Engineer: The target is a septal ring lytic transglycosylase RlpA family protein from Methylocella sp., possibly one domain of it: MMSPASVVYADALAGITDEFAVTASYYSSGKVTANGEAFDPDGFTAASRTMPFGTRLALRNPATGRTVVVRVNDRGPFIKGRDLDLARGAAEALGMIEAGVVSLKVARADAPAGRKLAAK

The starting nanobody, numbered sequentially along its chain, is: QVQLVETGGGLVQAGGSLRLSCAASGNTISTYNVGWYRQAPGKQRELVAAIIRDGSTYYADSVQGRFTISRDNAKNAVYLQMNSLTPEDTAVYFCNAFLGSGDDGPGGREYWGQGTQVTVSS

The two are predicted to dock like this:
């Protein structure tokens, strides 16, 4: 497995090395996401107002210690104080179903197998 | 399919106003949720305001009270009225139309305009 020499900067937003916080909820209904995919409520996807489709996010729930990776494929939420909506499957894996709305720590995911794809 | 064209950008003094227009062709703009985004050099694109198909609106905290989004179905356009502008509002502004997982329709699609430059001088 090879790492590009400039992997940190070559990643689309990899210049951010610290985690940041988002307020997240989840959803389990809907038919087709904003990027044109059939919505899978049991999948590992997310809705974001701003992030490009295909963005991969490593999400950590500090309350449970659990981490998942999701892919942005939808738009929203359009609610003050809410930054991210997860498909139910990702929220379940994070242990956030009962809480409903949680603060998560977020980082851009590295490339699969420990390397991020270059931004091109 | 819908095509979006932004107009109304330009240079304005701090404290001034601009009105951006997002004109749609190829489909009716009220079919979509519509957002205005902006991107300043070296920064990530951020949502500024949105008007949902049902008419409800959303504003980023940084523009609340200063910006107003509206939709005019007769002109097939969405507008962003920007008042009390500051140099921090300087950016390329983009119009975005989309259908998401909660919307009726055969498939969610997202469409972007090419953007219009807004420059606020001190």

Analyst: Every structure and outcome here is a model's prediction, with nothing measured in the lab.

Engineer: The first mutant has Y58->F in CDR2 and S101->D in CDR3. What happens?

Analyst: Y58 rests against target R49, F78 and I79, while S101 hydrogen-bonds to target K31, V32 and D74. Predicted binding is weaker, with no reliable pose. A carboxylate beside target D74 may be repelled.

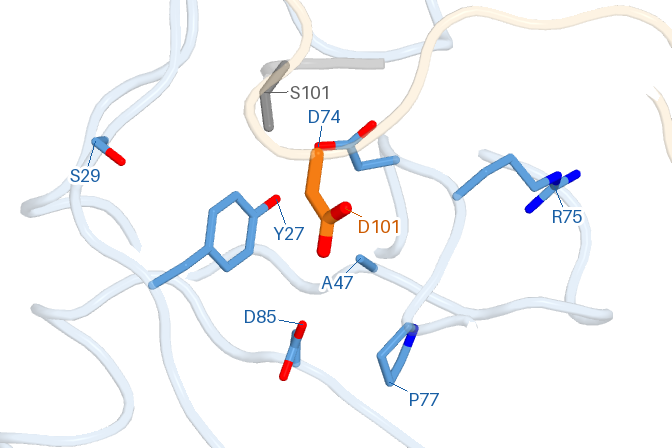
S101->D on the earlier pose, near target D74 and R75, with the old side chain gray, the new one orange and target residues blue. Here and below, any dashes link polar atoms that lie close in one sampled model; the text goes by what most predictions agree on, which may be fewer bonds.

Engineer: What about I52->Y in CDR2 with G107->A in CDR3?

Analyst: I52 lies against target F78, and G107 grazes target V32. Predicted affinity decreases, and the placement is uncertain. Tyrosine may be too bulky beside F78.

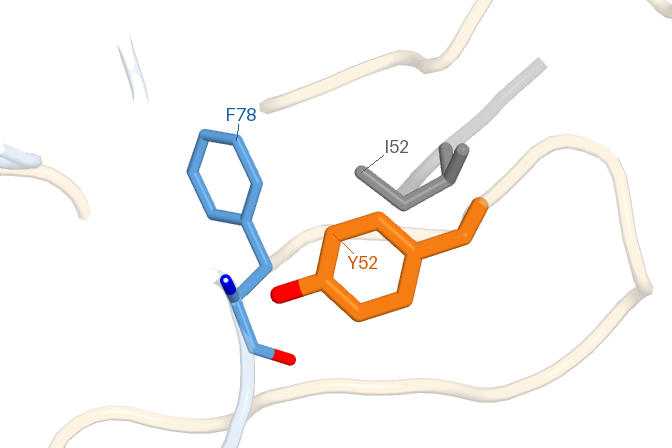
I52->Y beside target F78.

Engineer: And L99->E with G108->Y, both in CDR3?

Analyst: L99 brushes target T33 and A34, and G108 makes a backbone hydrogen bond with target G36. The pair is computed to be unfavorable. No dependable pose emerges; a ring may crowd this close backbone approach.

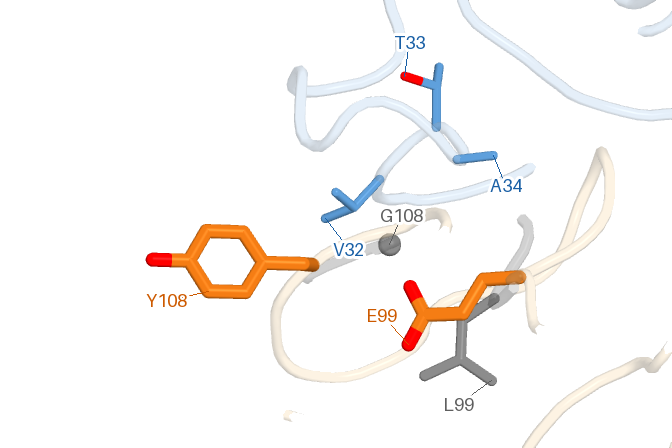
G108->Y and L99->E on the earlier pose, near target V32, T33 and A34.

Engineer: How does Y59->D in CDR2 fare with G102->M in CDR3?

Analyst: Y59's backbone hydrogen-bonds to target K80, and G102 skims target G30. Predicted binding is stronger, making this the running best. D59 keeps that bond and adds a salt bridge to K80, though binder Q64 loses its bond there. M102 lightly meets target S29 and G30. These contacts don't settle which substitution helps.

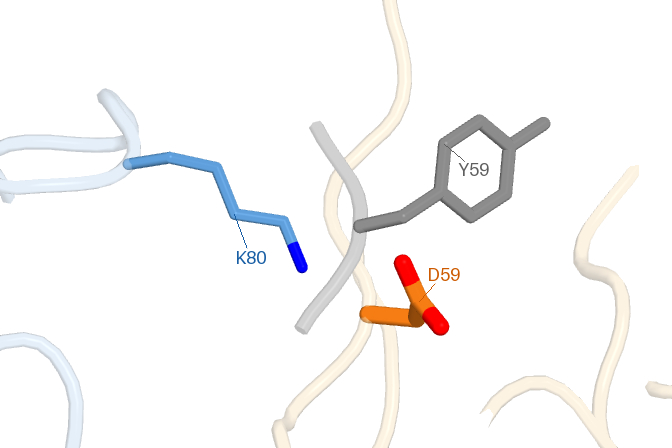
Y59->D beside target K80.

Engineer: On that design, what do I52->L and L99->I do?

Analyst: I52 contacts target F78, and L99 just reaches target T33 and A34. Predicted affinity increases, and both are carried forward. The contacts stay the same and don't explain the gain.

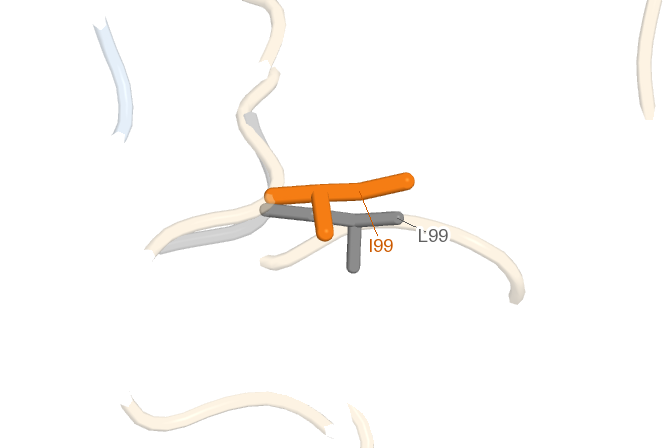
L99->I, with no target residue close enough to draw.

Engineer: Suppose those positions become L52->Q and I99->P?

Analyst: L52 leans on target F78, and I99 grazes target T33 and A34. Predicted binding is sharply reduced, without a trustworthy pose. Glutamine probably suits the aromatic ring poorly, and proline may distort CDR3.

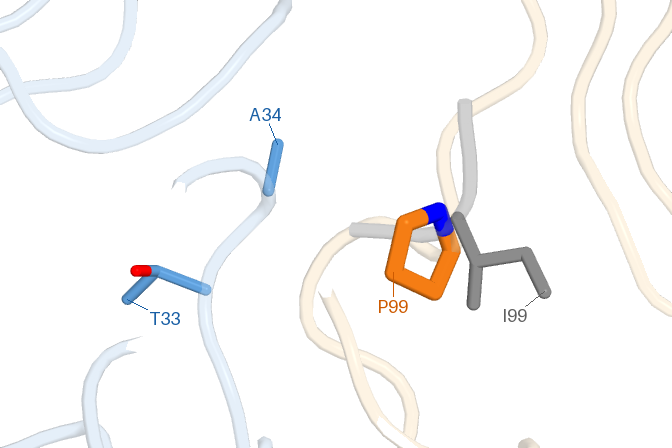
I99->P near target T33 and A34.

Engineer: What of Y58->F with G105->Q and G107->F in CDR3?

Analyst: Y58 now hydrogen-bonds to target R49 and lies against it, F78, I79 and K80. G105 has no steady contact, and G107 brushes target V32. The trio is predicted to be helpful and joins the running best. F58 keeps the packing without the hydrogen bond, Q105 skims target K31 and V32, and F107 still brushes V32. Binder S101 stops packing on target T33 and F39. The source of the gain is unclear, but the hydroxyl looks dispensable, pointing to S101->D as the first mutant's problem.

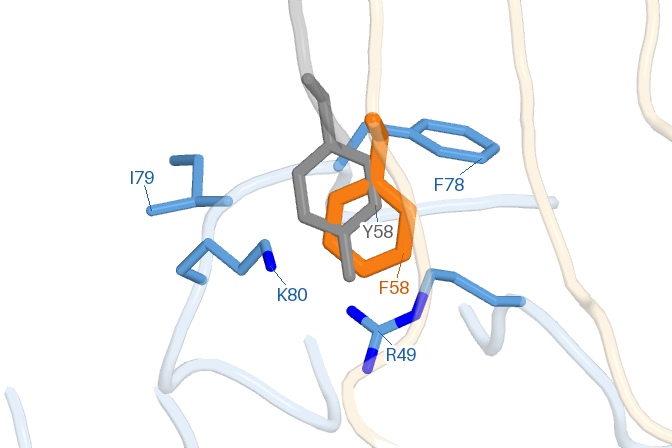
Y58->F among target R49, F78, I79 and K80.

Engineer: What if D59->Y restores the tyrosine, alongside P106->S in CDR3?

Analyst: D59 has its backbone bond and salt bridge with target K80, and P106 grazes target V32. Predicted binding is essentially unchanged, so the running best stays. Only the salt bridge disappears, suggesting it contributes little, unless S106 compensates.

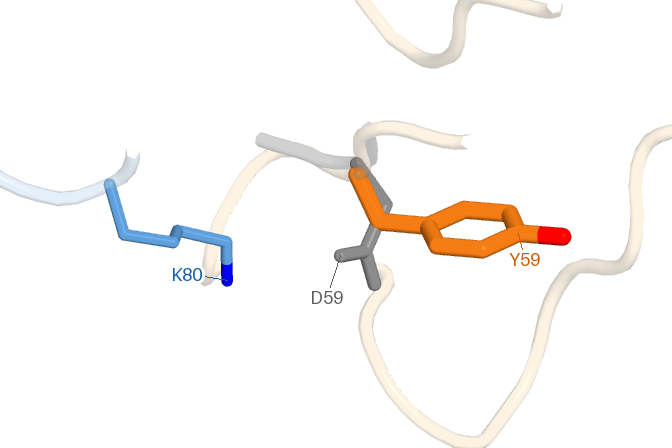
D59->Y beside target K80.

Engineer: How about L52->N with G100->N in CDR3?

Analyst: L52 sits against target F78, and G100 lightly meets target V32, T33, A34 and D74. Predicted affinity decreases steeply. N52 and N100 hydrogen-bond to the backbones of target F78 and R75, respectively. Binder N33 gains contact with F78, but binder F58 and M102, which both pack there in the running best, lose it. The new polar bonds apparently cannot replace that nonpolar cover.

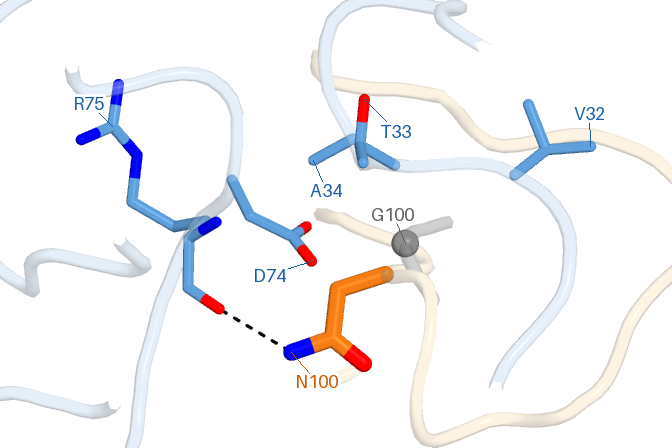
G100->N among target V32, T33, A34, D74 and R75.

Engineer: And F58->A with S101->W?

Analyst: F58 spans target R49, F78, I79 and K80, while S101 hydrogen-bonds to target V32 and D74. The pair is computed to be highly unfavorable, and no pose is convincing. Alanine gives up a broad packing surface, and tryptophan probably overfills the serine's polar niche.

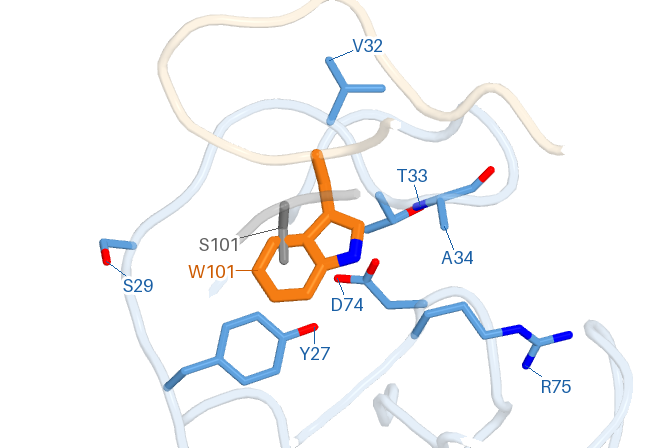
S101->W on the earlier pose, near target Y27, V32 and D74.

Engineer: What comes of A50->M in CDR2 with G100->S and G108->A?

Analyst: A50 contacts target F78. Both glycines skim target V32 through A34, with G100 also near target D74 and G108 near target G36. Predicted binding is much weaker. M50 still meets F78, S100 presses on A34, and A108 on V32 and A34, but binder R109 loses its backbone bond to A34. Even small side chains may wedge the loops apart.

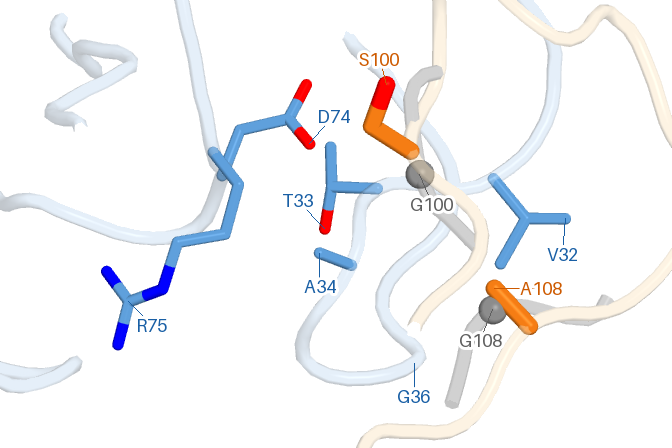
G100->S and G108->A near target V32, T33, A34 and G36.

Engineer: What about S101->G with E110->R in CDR3?

Analyst: S101 bonds to target V32 and D74, while E110 lies on target F53 and forms a salt bridge with target R75. Together they are predicted to be very harmful, leaving the pose unresolved. Glycine removes the hydroxyl, and arginine likely repels R75.

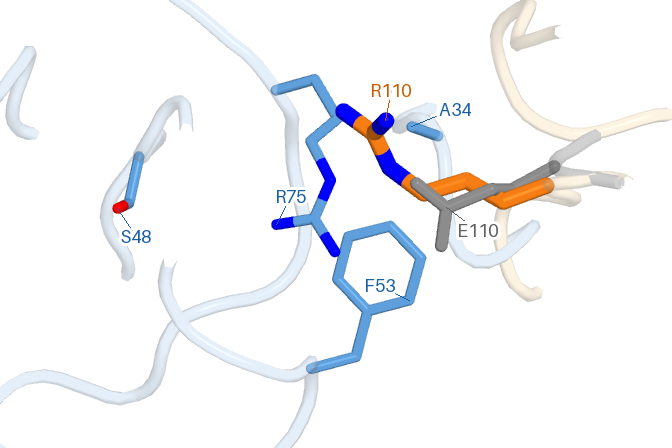
E110->R on the earlier pose, near target F53 and R75.

Engineer: How do F98->Y and G108->W do in CDR3?

Analyst: F98 nestles against target R75 and F78, and G108 brushes target V32 through A34 and G36. Predicted binding is greatly reduced, with no credible pose. Either the hydroxyl or the large indole may lack room.

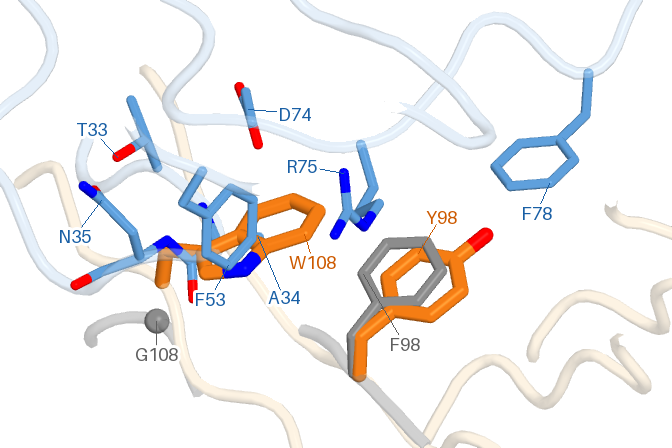
G108->W and F98->Y on the earlier pose, near target A34, R75 and F78.

Engineer: And F98->Y with G108->Q and E110->D?

Analyst: F98 and E110 both engage target R75, and G108 lies by the target's V32 loop. Predicted affinity again decreases sharply, and the placement is unreliable. Glutamine may crowd that loop, and aspartate may fall short of R75; the tyrosine's own effect remains unknown.

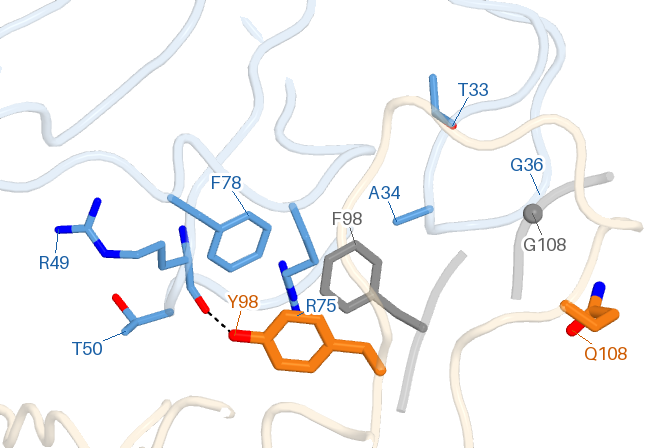
F98->Y and G108->Q near target A34, G36, R75 and F78.

Engineer: What does L52->Y do with R109->F in CDR3?

Analyst: L52 touches target F78, and R109 shares a backbone hydrogen bond with target A34. Predicted binding is far weaker, without a settled pose. Both mutants carrying Y52 lose, consistent with limited space beside F78, though F109 could also disturb CDR3.

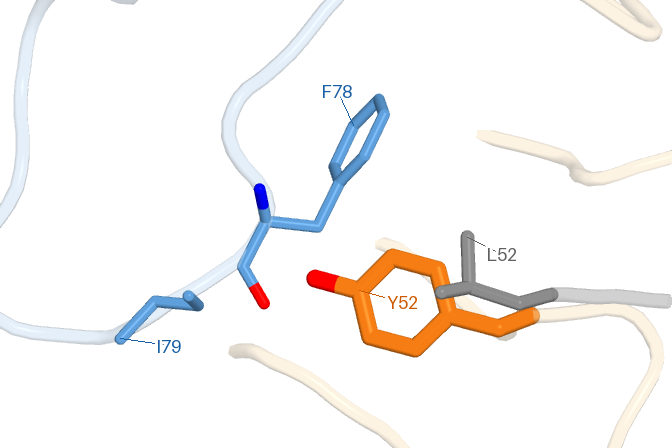
L52->Y near target F78 and I79.

Engineer: What about F98->W with I99->L?

Analyst: F98 rests on target R75 and F78, and I99 skims target T33 and A34. This is computed to be strongly unfavorable, and no clear pose appears. Leucine at 99 is compatible with the starting pose, so the larger ring is the likelier cause.

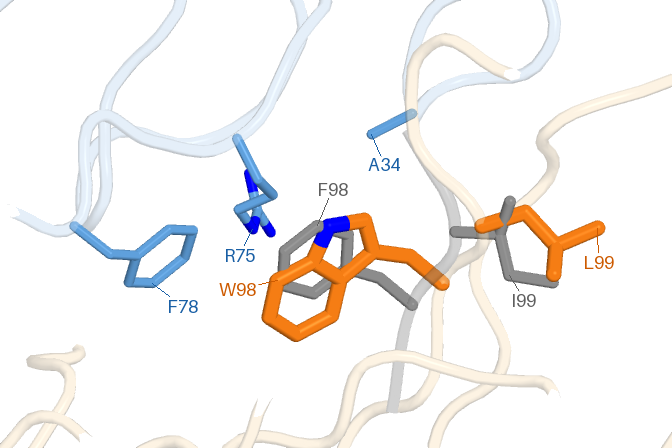
F98->W and I99->L near target A34, R75 and F78.

Engineer: And F98->S with F107->L?

Analyst: F98 lies across target R75 and F78, and F107 grazes target V32. Predicted binding is much reduced. L107 keeps its light contact, but S98 hardly reaches R75, and binder F58 and M102 come away from F78. The phenyl ring probably supports that whole cluster.

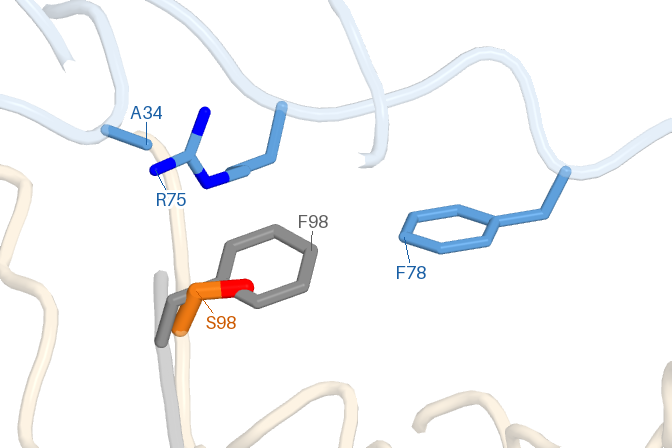
F98->S near target A34, R75 and F78.

Engineer: Which design is best overall?

Analyst: The one carrying I52->L, Y58->F, Y59->D, L99->I, G102->M, G105->Q and G107->F. Its modelled interface is confident, and predicted binding is much stronger than at the start: QVQLVETGGGLVQAGGSLRLSCAASGNTISTYNVGWYRQAPGKQRELVAAILRDGSTFDADSVQGRFTISRDNAKNAVYLQMNSLTPEDTAVYFCNAFIGSMDDQPFGREYWGQGTQVTVSS

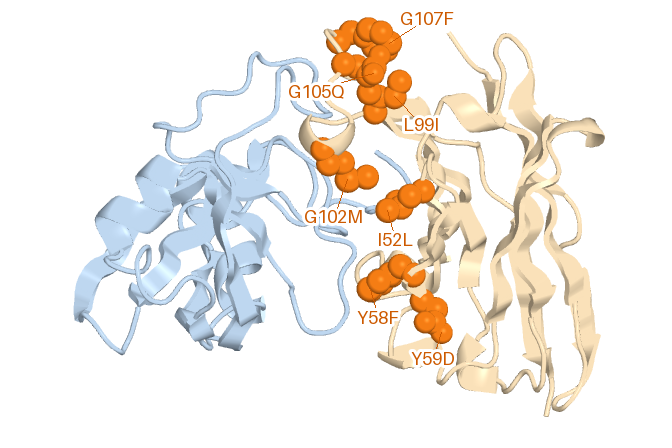
The whole final complex, target pale blue and binder pale orange, with side chains that differ from the start as orange spheres.

Engineer: So what does this target want from a binder?

Analyst: The predictions favor a nonpolar cradle for target F78, built from binder L47, A50, L52, F58, F98 and M102. That means an aliphatic residue at 52, a ring at 58 and phenylalanine at 98. They also favor binder S101 bonding to target D74, binder E110 pairing with target R75, and glycines at 100 and 108, which probably let CDR3 lie against the target's V32 loop. Binder Y37 bonds to target R49's backbone, and binder D59 and D61 pair with target K80, though the charge at 59 looks optional.

Since every mutant combines substitutions, the cautions are inferences: avoid polar residues or tyrosine at 52, resizing 98, side chains at 100 or 108, replacing S101, and a positive charge facing target R75.